# Antibody Fv mutants against a cofactor biosynthesis protein

The target was dinitrogenase iron-molybdenum cofactor biosynthesis domain-containing protein.

Target sequence: MKVAISSTGEKVTDNVSEVFARCPYFVVAEIENEKIQTTEIIENKIANQLGQAGISAAQLMAEKDVKAVITKNVGPRALDVLNQFQIGVYTGEGGVEKVLQEFIDGKLKRIN

Starting Fv, numbered sequentially along each chain: VH: EVTLKESGPALVKPTQTLTLTCTFSGFSITTKGTIVGWIRQPPGKALEWLANIFWLDIKNYNPSLKNRLTISKDTSKNQVVLTMTNMDPVDTATYYCARYTPEEHAVWGQGTMVTVSS VL: DIQMTQSPSSLSASVGDRVTITCLASEDIDNFLAWYQQKPGKAPKLLIYAADKLESGVPSRFSGSGSGTDYTLTISSLQPEDFATYYCQQLWSTAPTFGGGTKVEIK

The predicted pose of the binder on its target:
């Protein structure tokens, strides 16, 4: 399954972003059998979008076939669209690698 | 070069349904991040936002008009379509389509005038 | 639904004057505000985005300022080609509403 993490930077050692839709980067990890298979770093051009970023970011997750999002905070419009695409939303803080392992271990709180 | 062109009837009778088409050239409406909106302007009056549609078909409507509006895409024709039911003379306006992307701000069509009259 | 109150509704000014136009949002829109210029018979043209950022190709005599609920468009030295109607638009909500417009006439 694919999991996206809102990230402050390009490195998996960077932190989960304060925000979902306008985060600088998304880290997309492919997880299979409780193991990280691959990671892709996406520069988030929606971060600079004039408005409606929550809806656009949620659609980007759907287009990437993401099944779960890990972020610190998420706005109500983004959450609504993520729900429509049946994408799980989990809260996480700190390092992207740490949070991804916590998700694999079932330790993150799901908010939808 | 990206261009948008609105098309539809110049004259509509009261109670009829208006169908407007926005045709894109130099750009595909399936492009990731694309948002297309419709805006109208009655003669001598302010701009009024009507609806928008996102590239994966998330739609938003003006709450005061939502029961009368439908927005959709025809990707085979590279078009966005707006329908508005139960037209009234107060709906006489110039109708614009506009496109947004994360990299580019709004690009507007030149507009099409629709008169609602017996 | 966020209401945008734009003032004045019209004004007359001389070439070279400093002109200010204001928009008041009914709630905090976090600088998600655009300013447009519209000349008779033409589609609106974007001037300012994100409250204070100048669109490419727009003359530097145009500037935007404000935060929260209160926003201002300034033309530092009015030119004859600045005769137009100006609109603000909030882009914070899913219903991106416009202000009522300000018609600027040159004496």
């Amino acid at each position: 399954m694919k999991v996206a993490i809102s990230s402050t930077g390009e490195k998996v050692t960077d932190n989960v972003s304060e925000v979902f839709a306008r985060c600088p980067y998304f880290v997309v990890a492919e997880i299979e059998n409780e193991k990280i298979q691959t990671t892709e770093i996406i520069e988030n051009k929606i971060a600079n979008q004039l408005g409606q970023a929550g809806i656009s970011a949620a659609q980007l997750m759907a287009e990437k076939d993401v099944k779960a999002v890990i972020t610190k905070n998420v706005g109500p419009r983004a959450l609504d669209v993520l729900n429509q695409f049946q994408i799980g939303v989990y809260t996480g803080e700190g390092g992207v690698e740490k949070v991804l392992q916590e998700f694999i271990d079932g330790k993150l709180k799901r908010i939808n | 070069e990206v261009t948008l062109k609105e098309s539809g009837p110049a004259l509509v009778k009261p109670t009829q349904t208006l169908t407007l088409t926005c045709t894109f050239s130099g750009f595909s409406i399936t492009t990731k991040g694309t948002i297309v909106g419709w805006i109208r302007q009655p003669p001598g009056k302010a701009l009024e936002w009507l609806a928008n549609i996102f590239w994966l078909d998330i739609k938003n409507y003006n709450p005061s008009l939502k029961n009368r509006l439908t927005i959709s895409k025809d990707t085979s024709k590279n078009q966005v379509v707006l329908t508005m039911t139960n037209m009234d003379p107060v709906d006489t306006a110039t109708y614009y389509c506009a496109r947004y992307t994360p990299e580019e701000h709004a690009v507007w069509g030149q507009g099409t005038m629709v008169t609602v009259s017996s | 639904d966020i209401q945008m109150t734009q003032s004045p509704s019209s004004l007359s000014a001389s070439v070279g004057d400093r002109v200010t136009i204001t928009c008041l949002a009914s709630e905090d829109i976090d600088n998600f505000l655009a300013w447009y210029q519209q000349k008779p018979g033409k589609a609106p043209k974007l001037l300012i985005y994100a409250a204070d950022k100048l669109e490419s190709g727009v003359p530097s005599r145009f500037s935007g300022s404000g935060s929260g609920t209160d926003y201002t468009l300034t033309i530092s030295s009015l030119q004859p080609e600045d005769f137009a109607t100006y609109y603000c638009q909030q882009l914070w909500s899913t219903a991106p509403t416009f202000g009522g417009g300000t018609k600027v006439e040159i004496k």

All structures and binding outcomes here were predicted computationally, and none was measured.

## The heavy-chain loops

The first mutant carried heavy p.Leu56Tyr in CDR-H2. Leu56 lay against target Gln59, Glu63 and Phe85, and its backbone hydrogen-bonded to Gln59. The predicted verdict was a severely impaired binder. No reliable pose emerged, but the longer, rigid tyrosine may not have fitted. The starting design remained the template.

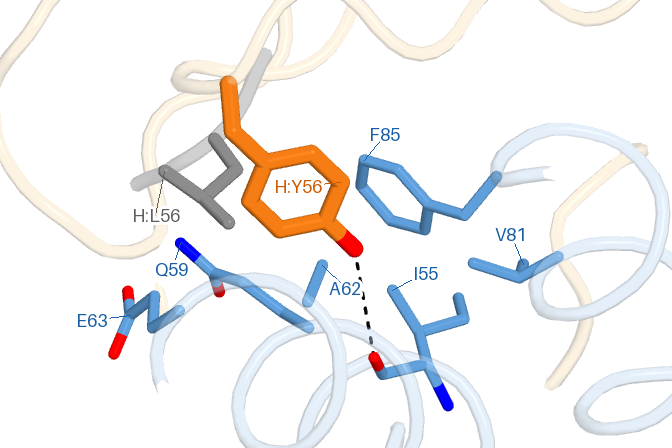
Heavy p.Leu56Tyr (old side chain gray, new orange) near target Gln59, Glu63 and Phe85 (blue). Throughout, dashed lines are the polar contacts of just the one model drawn; only those that persist from model to model count as bonds in the text.

Heavy p.Ile35Thr altered a CDR-H1 residue that only grazed target Gln49 and Ser56. The mutation was predicted to weaken binding greatly. The mutant could not be placed with confidence, and such marginal contacts did not explain the loss.

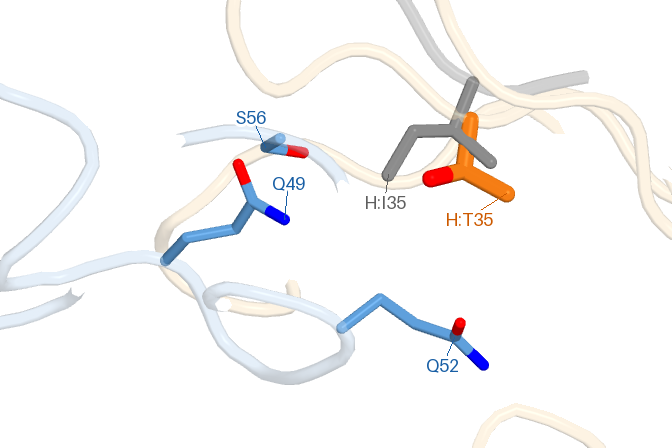
Heavy p.Ile35Thr laid onto the template's pose, with target Gln49, Gln52 and Ser56.

Heavy p.Trp55Tyr replaced a CDR-H2 tryptophan that rested on target Ser56 and Gln59 and hydrogen-bonded to Glu63. In modelled binding, it was a large step backward from the template. Its pose was uncertain; the smaller ring perhaps could not supply both the packing and the hydrogen bond.

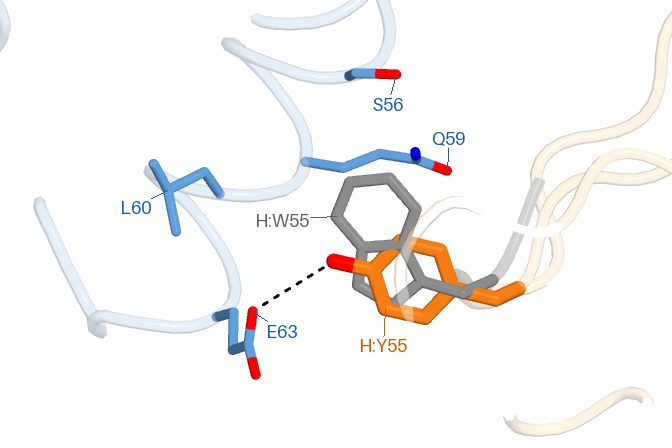
Heavy p.Trp55Tyr with target Ser56, Gln59, Leu60 and Glu63.

Heavy p.Trp55Lys exchanged the same tryptophan for a positive charge near target Glu63. After this mutation, computed affinity was far lower. No dependable pose was obtained. Both replacements suggested that the site needed the indole's shape more than just a polar partner for Glu63.

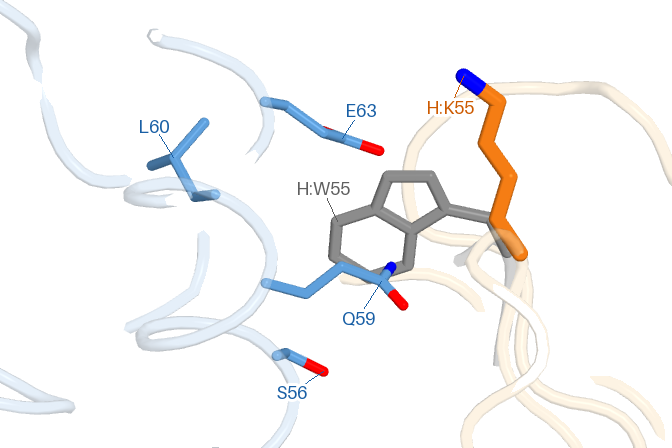
Heavy p.Trp55Lys with target Ser56, Gln59, Leu60 and Glu63.

Heavy p.Ile35Met put an unbranched hydrophobic side chain where isoleucine skimmed target Gln49 and Ser56. Given this change, the model expected greatly diminished binding. The pose was unresolved. Threonine had kept the branching and methionine the hydrophobicity, so both properties may have been needed to support the loops.

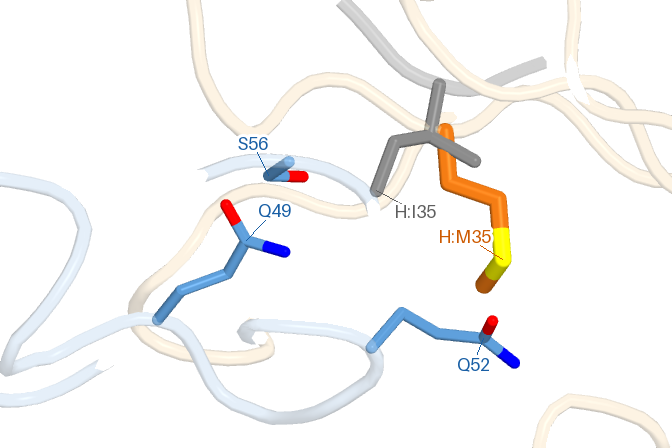
Heavy p.Ile35Met laid onto the template's pose, with target Gln49, Gln52 and Ser56.

Heavy p.Pro102Leu removed a CDR-H3 proline that sat against target Lys45, Ile46 and Gln49. With leucine in place, predicted affinity fell. The new contacts could not be assigned, but the proline ring plausibly held the loop in shape.

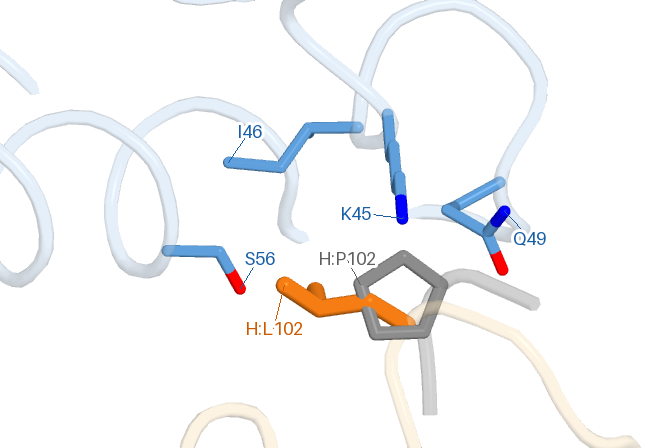
Heavy p.Pro102Leu with target Lys45, Ile46 and Gln49.

Heavy p.Ile58Met changed a CDR-H2 residue nestled among target Ile55, Gln59, Val81 and Phe85. The computed verdict was a much poorer binder. No trustworthy pose resulted. This largely hydrophobic patch probably suited a compact, branched side chain better than a long, flexible one.

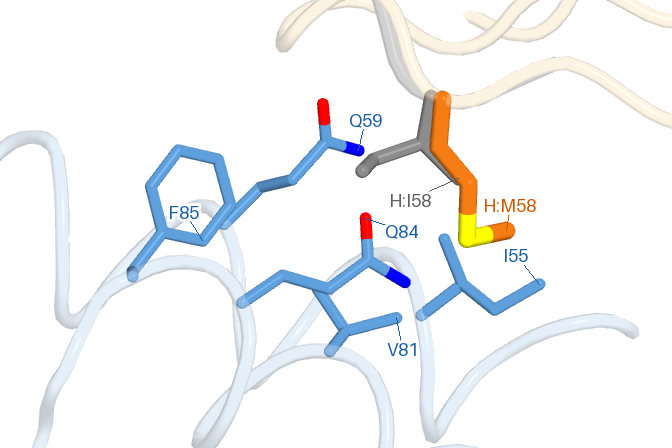
Heavy p.Ile58Met laid onto the template's pose, with target Ile55, Val81 and Phe85.

## CDR-L3 and CDR-H2 at target Gln52 and Gln59

Light p.Pro96Ile, also made in the starting design, replaced a CDR-L3 proline that scarcely reached target Gln52. It was predicted to strengthen binding, and this mutant became the template. Isoleucine likewise only brushed Gln52, while heavy Glu103 gained a salt bridge to target Lys45. The benefit may therefore have been indirect, through a shift in the loops.

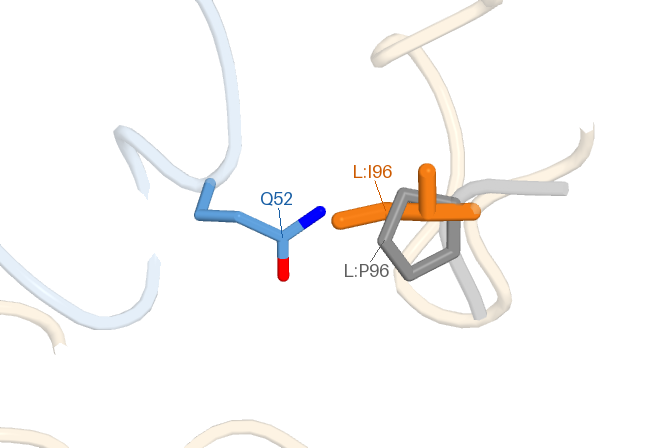
Light p.Pro96Ile with target Gln52.

Heavy p.Leu56Tyr was repeated on the new template, where leucine still contacted target Gln59, Glu63 and Phe85. In terms of predicted binding, it was a major setback. The pose was again unreliable, and the light-chain mutation had apparently done nothing to accommodate the ring.

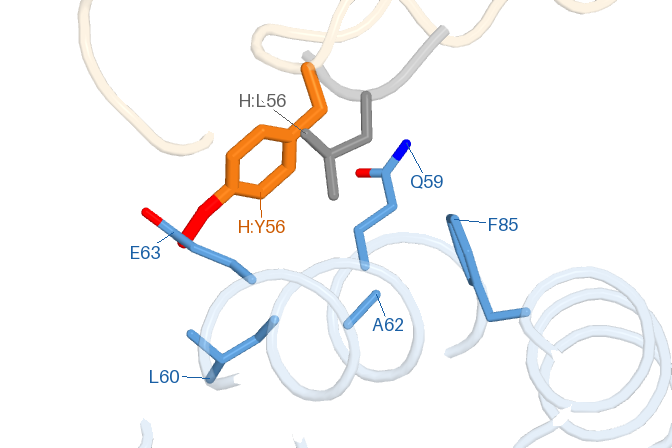
Heavy p.Leu56Tyr with target Gln59, Ala62, Glu63 and Phe85.

## Loops facing the target's arginines and hydrophobic patches

Light p.Phe32Asp introduced an acid into CDR-L1, where phenylalanine leaned on target Arg22. Afterward, modelled affinity was far higher, and the mutation was carried forward. Asp32 formed a salt bridge with Arg22, and this charge pairing was the likely driver.

Elsewhere, heavy Tyr100 and light Leu46 came to rest on target Leu50, and heavy His105 hydrogen-bonded to the backbone of target Asn48. In exchange, heavy Asn60 lost a hydrogen bond to target Gln52, heavy Pro102 its contact with target Gln49, and heavy Glu103 its salt bridge.

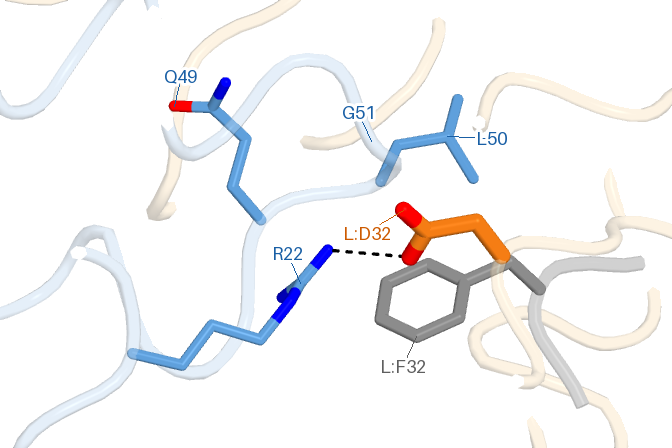
Light p.Phe32Asp with target Arg22, Leu50 and Gly51.

Light p.Trp92Gly removed the side chain of a CDR-L3 residue that met target Arg77 through both packing and a backbone hydrogen bond. Given glycine, the expected binding was diminished. The bond survived but the packing did not, and light Leu91 lost its backbone-to-backbone hydrogen bond with target Gln52. Lost surface and a looser loop could both have contributed.

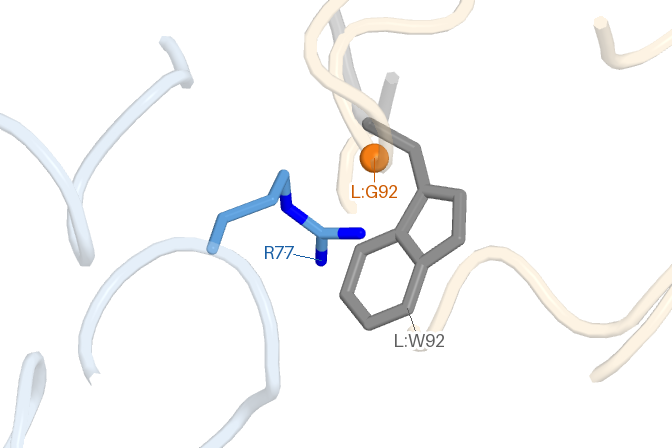
Light p.Trp92Gly with target Arg77.

Heavy p.Ile58Arg placed a charge where isoleucine touched target Ile55, Gln59, Val81 and Phe85. When arginine went in, computed affinity dropped. It kept the Ile55 contact, formed a salt bridge with target Asp80 and hydrogen-bonded to target Gln84, but gave up the other packing. The polar bonds apparently did not repay that loss.

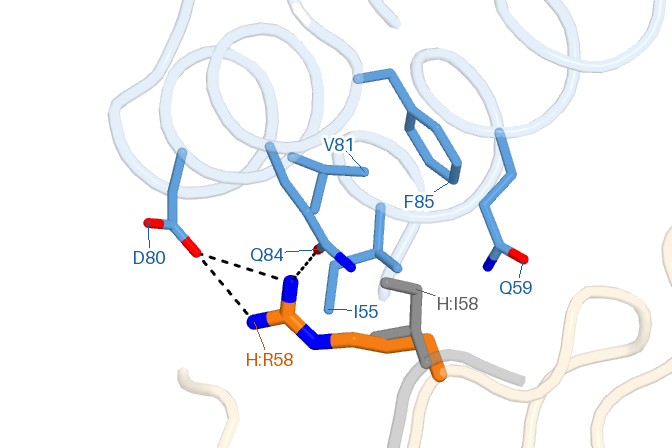
Heavy p.Ile58Arg with target Ile55, Asp80, Val81, Gln84 and Phe85.

Heavy p.Pro102Leu was tested again, with the proline now touching target Lys45 and Ile46. This time the predicted verdict was a badly impaired binder. Leucine retained only Ile46, and light Leu46 parted from target Leu50, although heavy Glu103 regained its salt bridge with target Lys45. As before, the loop seemed to depend on proline's constraint.

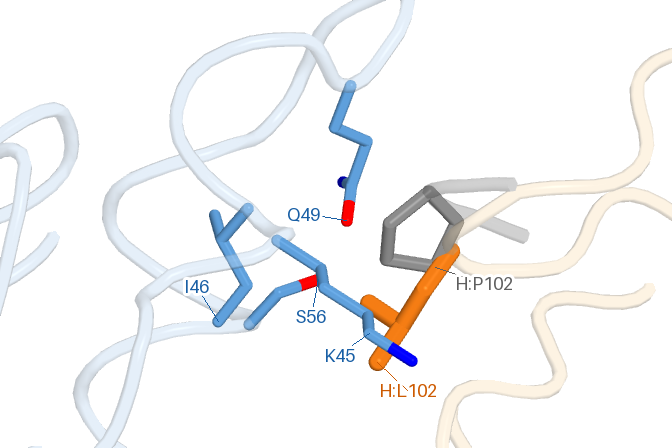
Heavy p.Pro102Leu with target Lys45, Ile46, Gln49 and Ser56.

Light p.Asp32Trp swapped the salt-bridge partner of target Arg22 for a large aromatic residue. The prediction was for much weaker binding. Tryptophan lay against target Arg22 and Leu50, but the salt bridge vanished. So did the hydrogen bond from heavy His105 to target Asn48, the contact of light Leu46 with Leu50, and the backbone pairing of light Leu91 with target Gln52. Both aromatics trailed aspartate, suggesting that charge mattered more here than bulk.

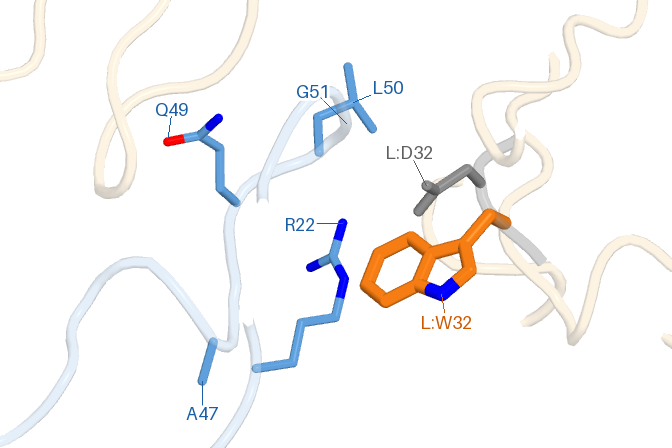
Light p.Asp32Trp with target Arg22, Gln49 and Leu50.

Light p.Trp92Phe shrank the ring that lay on target Arg77. In modelled binding, it was neither a clear gain nor a clear loss, and the template kept tryptophan. Phenylalanine preserved the backbone hydrogen bond without the packing. This implied that glycine's penalty arose more from loop flexibility than from lost contact with Arg77.

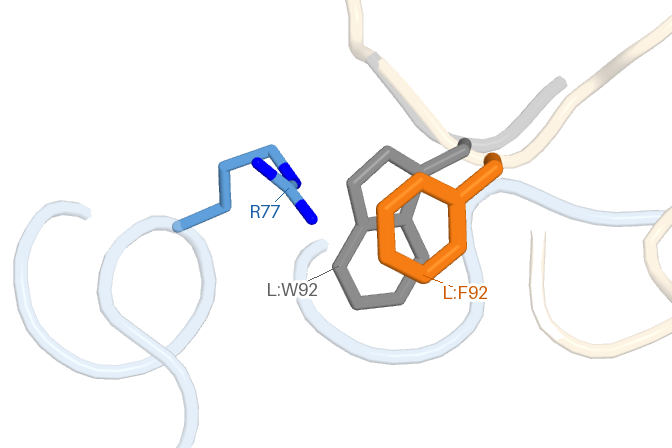
Light p.Trp92Phe with target Arg77.

## Contacts around target Glu63 and Gln52

Heavy p.Lys32Thr replaced a CDR-H1 lysine that touched target Glu63 but lay close to the like charge of target Lys64. After the mutation, predicted affinity was higher, and this mutant became the template. Threonine kept the Glu63 contact and added a hydrogen bond to it, which probably helped alongside relief of the repulsion. Heavy Pro102 recovered its contact with target Gln49 and heavy Glu103 its salt bridge with target Lys45, while light Leu46 left target Leu50.

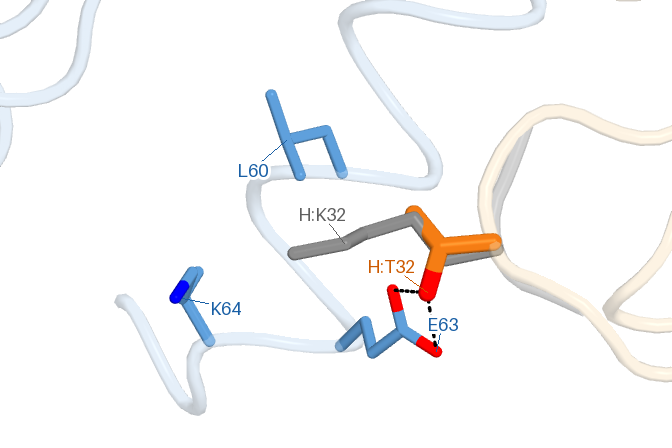
Heavy p.Lys32Thr with target Leu60, Glu63 and Lys64.

Light p.Ser93Asp changed a CDR-L3 residue whose backbone hydrogen-bonded to target Gln52. Given aspartate, the model expected essentially unaltered binding, and serine was retained. The bond persisted, presumably because it did not rely on the side chain.

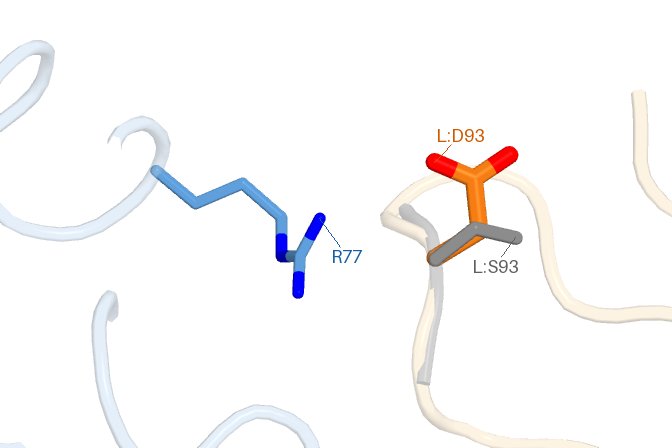
Light p.Ser93Asp with target Arg77.

Heavy p.Leu56Ile moved the branch point of the residue that lay against target Gln59, Glu63 and Phe85. With this isomer in the binder, predicted affinity fell sharply. Isoleucine still touched Gln59 and Glu63, but lost Phe85 and the backbone hydrogen bond to Gln59. Together with the tyrosine mutants, this pointed to a need for leucine's particular shape.

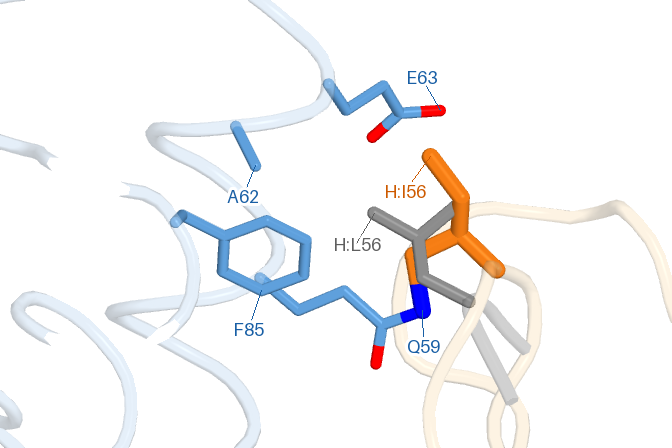
Heavy p.Leu56Ile with target Gln59, Ala62, Glu63 and Phe85.

## The whole interface

The best design combined light p.Pro96Ile, light p.Phe32Asp and heavy p.Lys32Thr. Its predicted binding was far better than that of the starting design, and its interface was modelled with confidence.

Final Fv: VH: EVTLKESGPALVKPTQTLTLTCTFSGFSITTTGTIVGWIRQPPGKALEWLANIFWLDIKNYNPSLKNRLTISKDTSKNQVVLTMTNMDPVDTATYYCARYTPEEHAVWGQGTMVTVSS VL: DIQMTQSPSSLSASVGDRVTITCLASEDIDNDLAWYQQKPGKAPKLLIYAADKLESGVPSRFSGSGSGTDYTLTISSLQPEDFATYYCQQLWSTAITFGGGTKVEIK

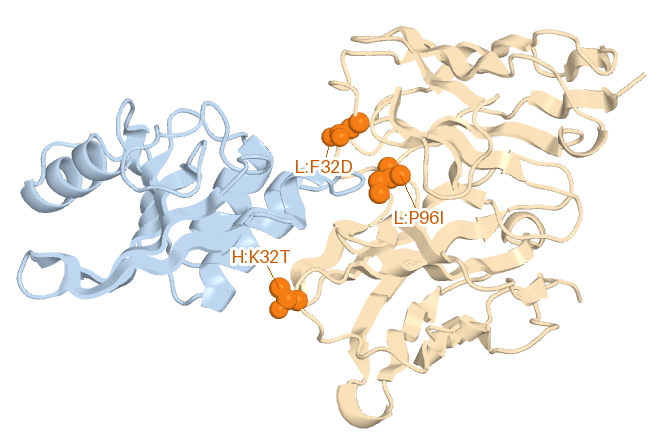
The final complex, with the target pale blue, the binder pale orange and the mutated side chains as orange spheres.

The predictions favored a closely fitted CDR-H2 on the target's helices: heavy Trp55 bonded to target Glu63, heavy Leu56 reaching target Phe85, and heavy Ile58 covering target Ile55, Val81 and Phe85. Even conservative replacements were costly there. Heavy Ile35 and Pro102 were also best retained, and isoleucine was preferred to proline at light position 96, possibly all for reasons of loop shape.

Near the target's positive charges, the predictions favored a small acid at light position 32, facing target Arg22, and a small neutral hydrogen-bonding residue at heavy position 32, beside target Glu63 and Lys64. Light positions 92 and 93 bonded through their backbones and were more tolerant, accepting phenylalanine and aspartate respectively.

The predictions argued against aromatics at light position 32, lysine at heavy position 32, glycine at light position 92, and trading hydrophobic packing for polar bonds at heavy position 58.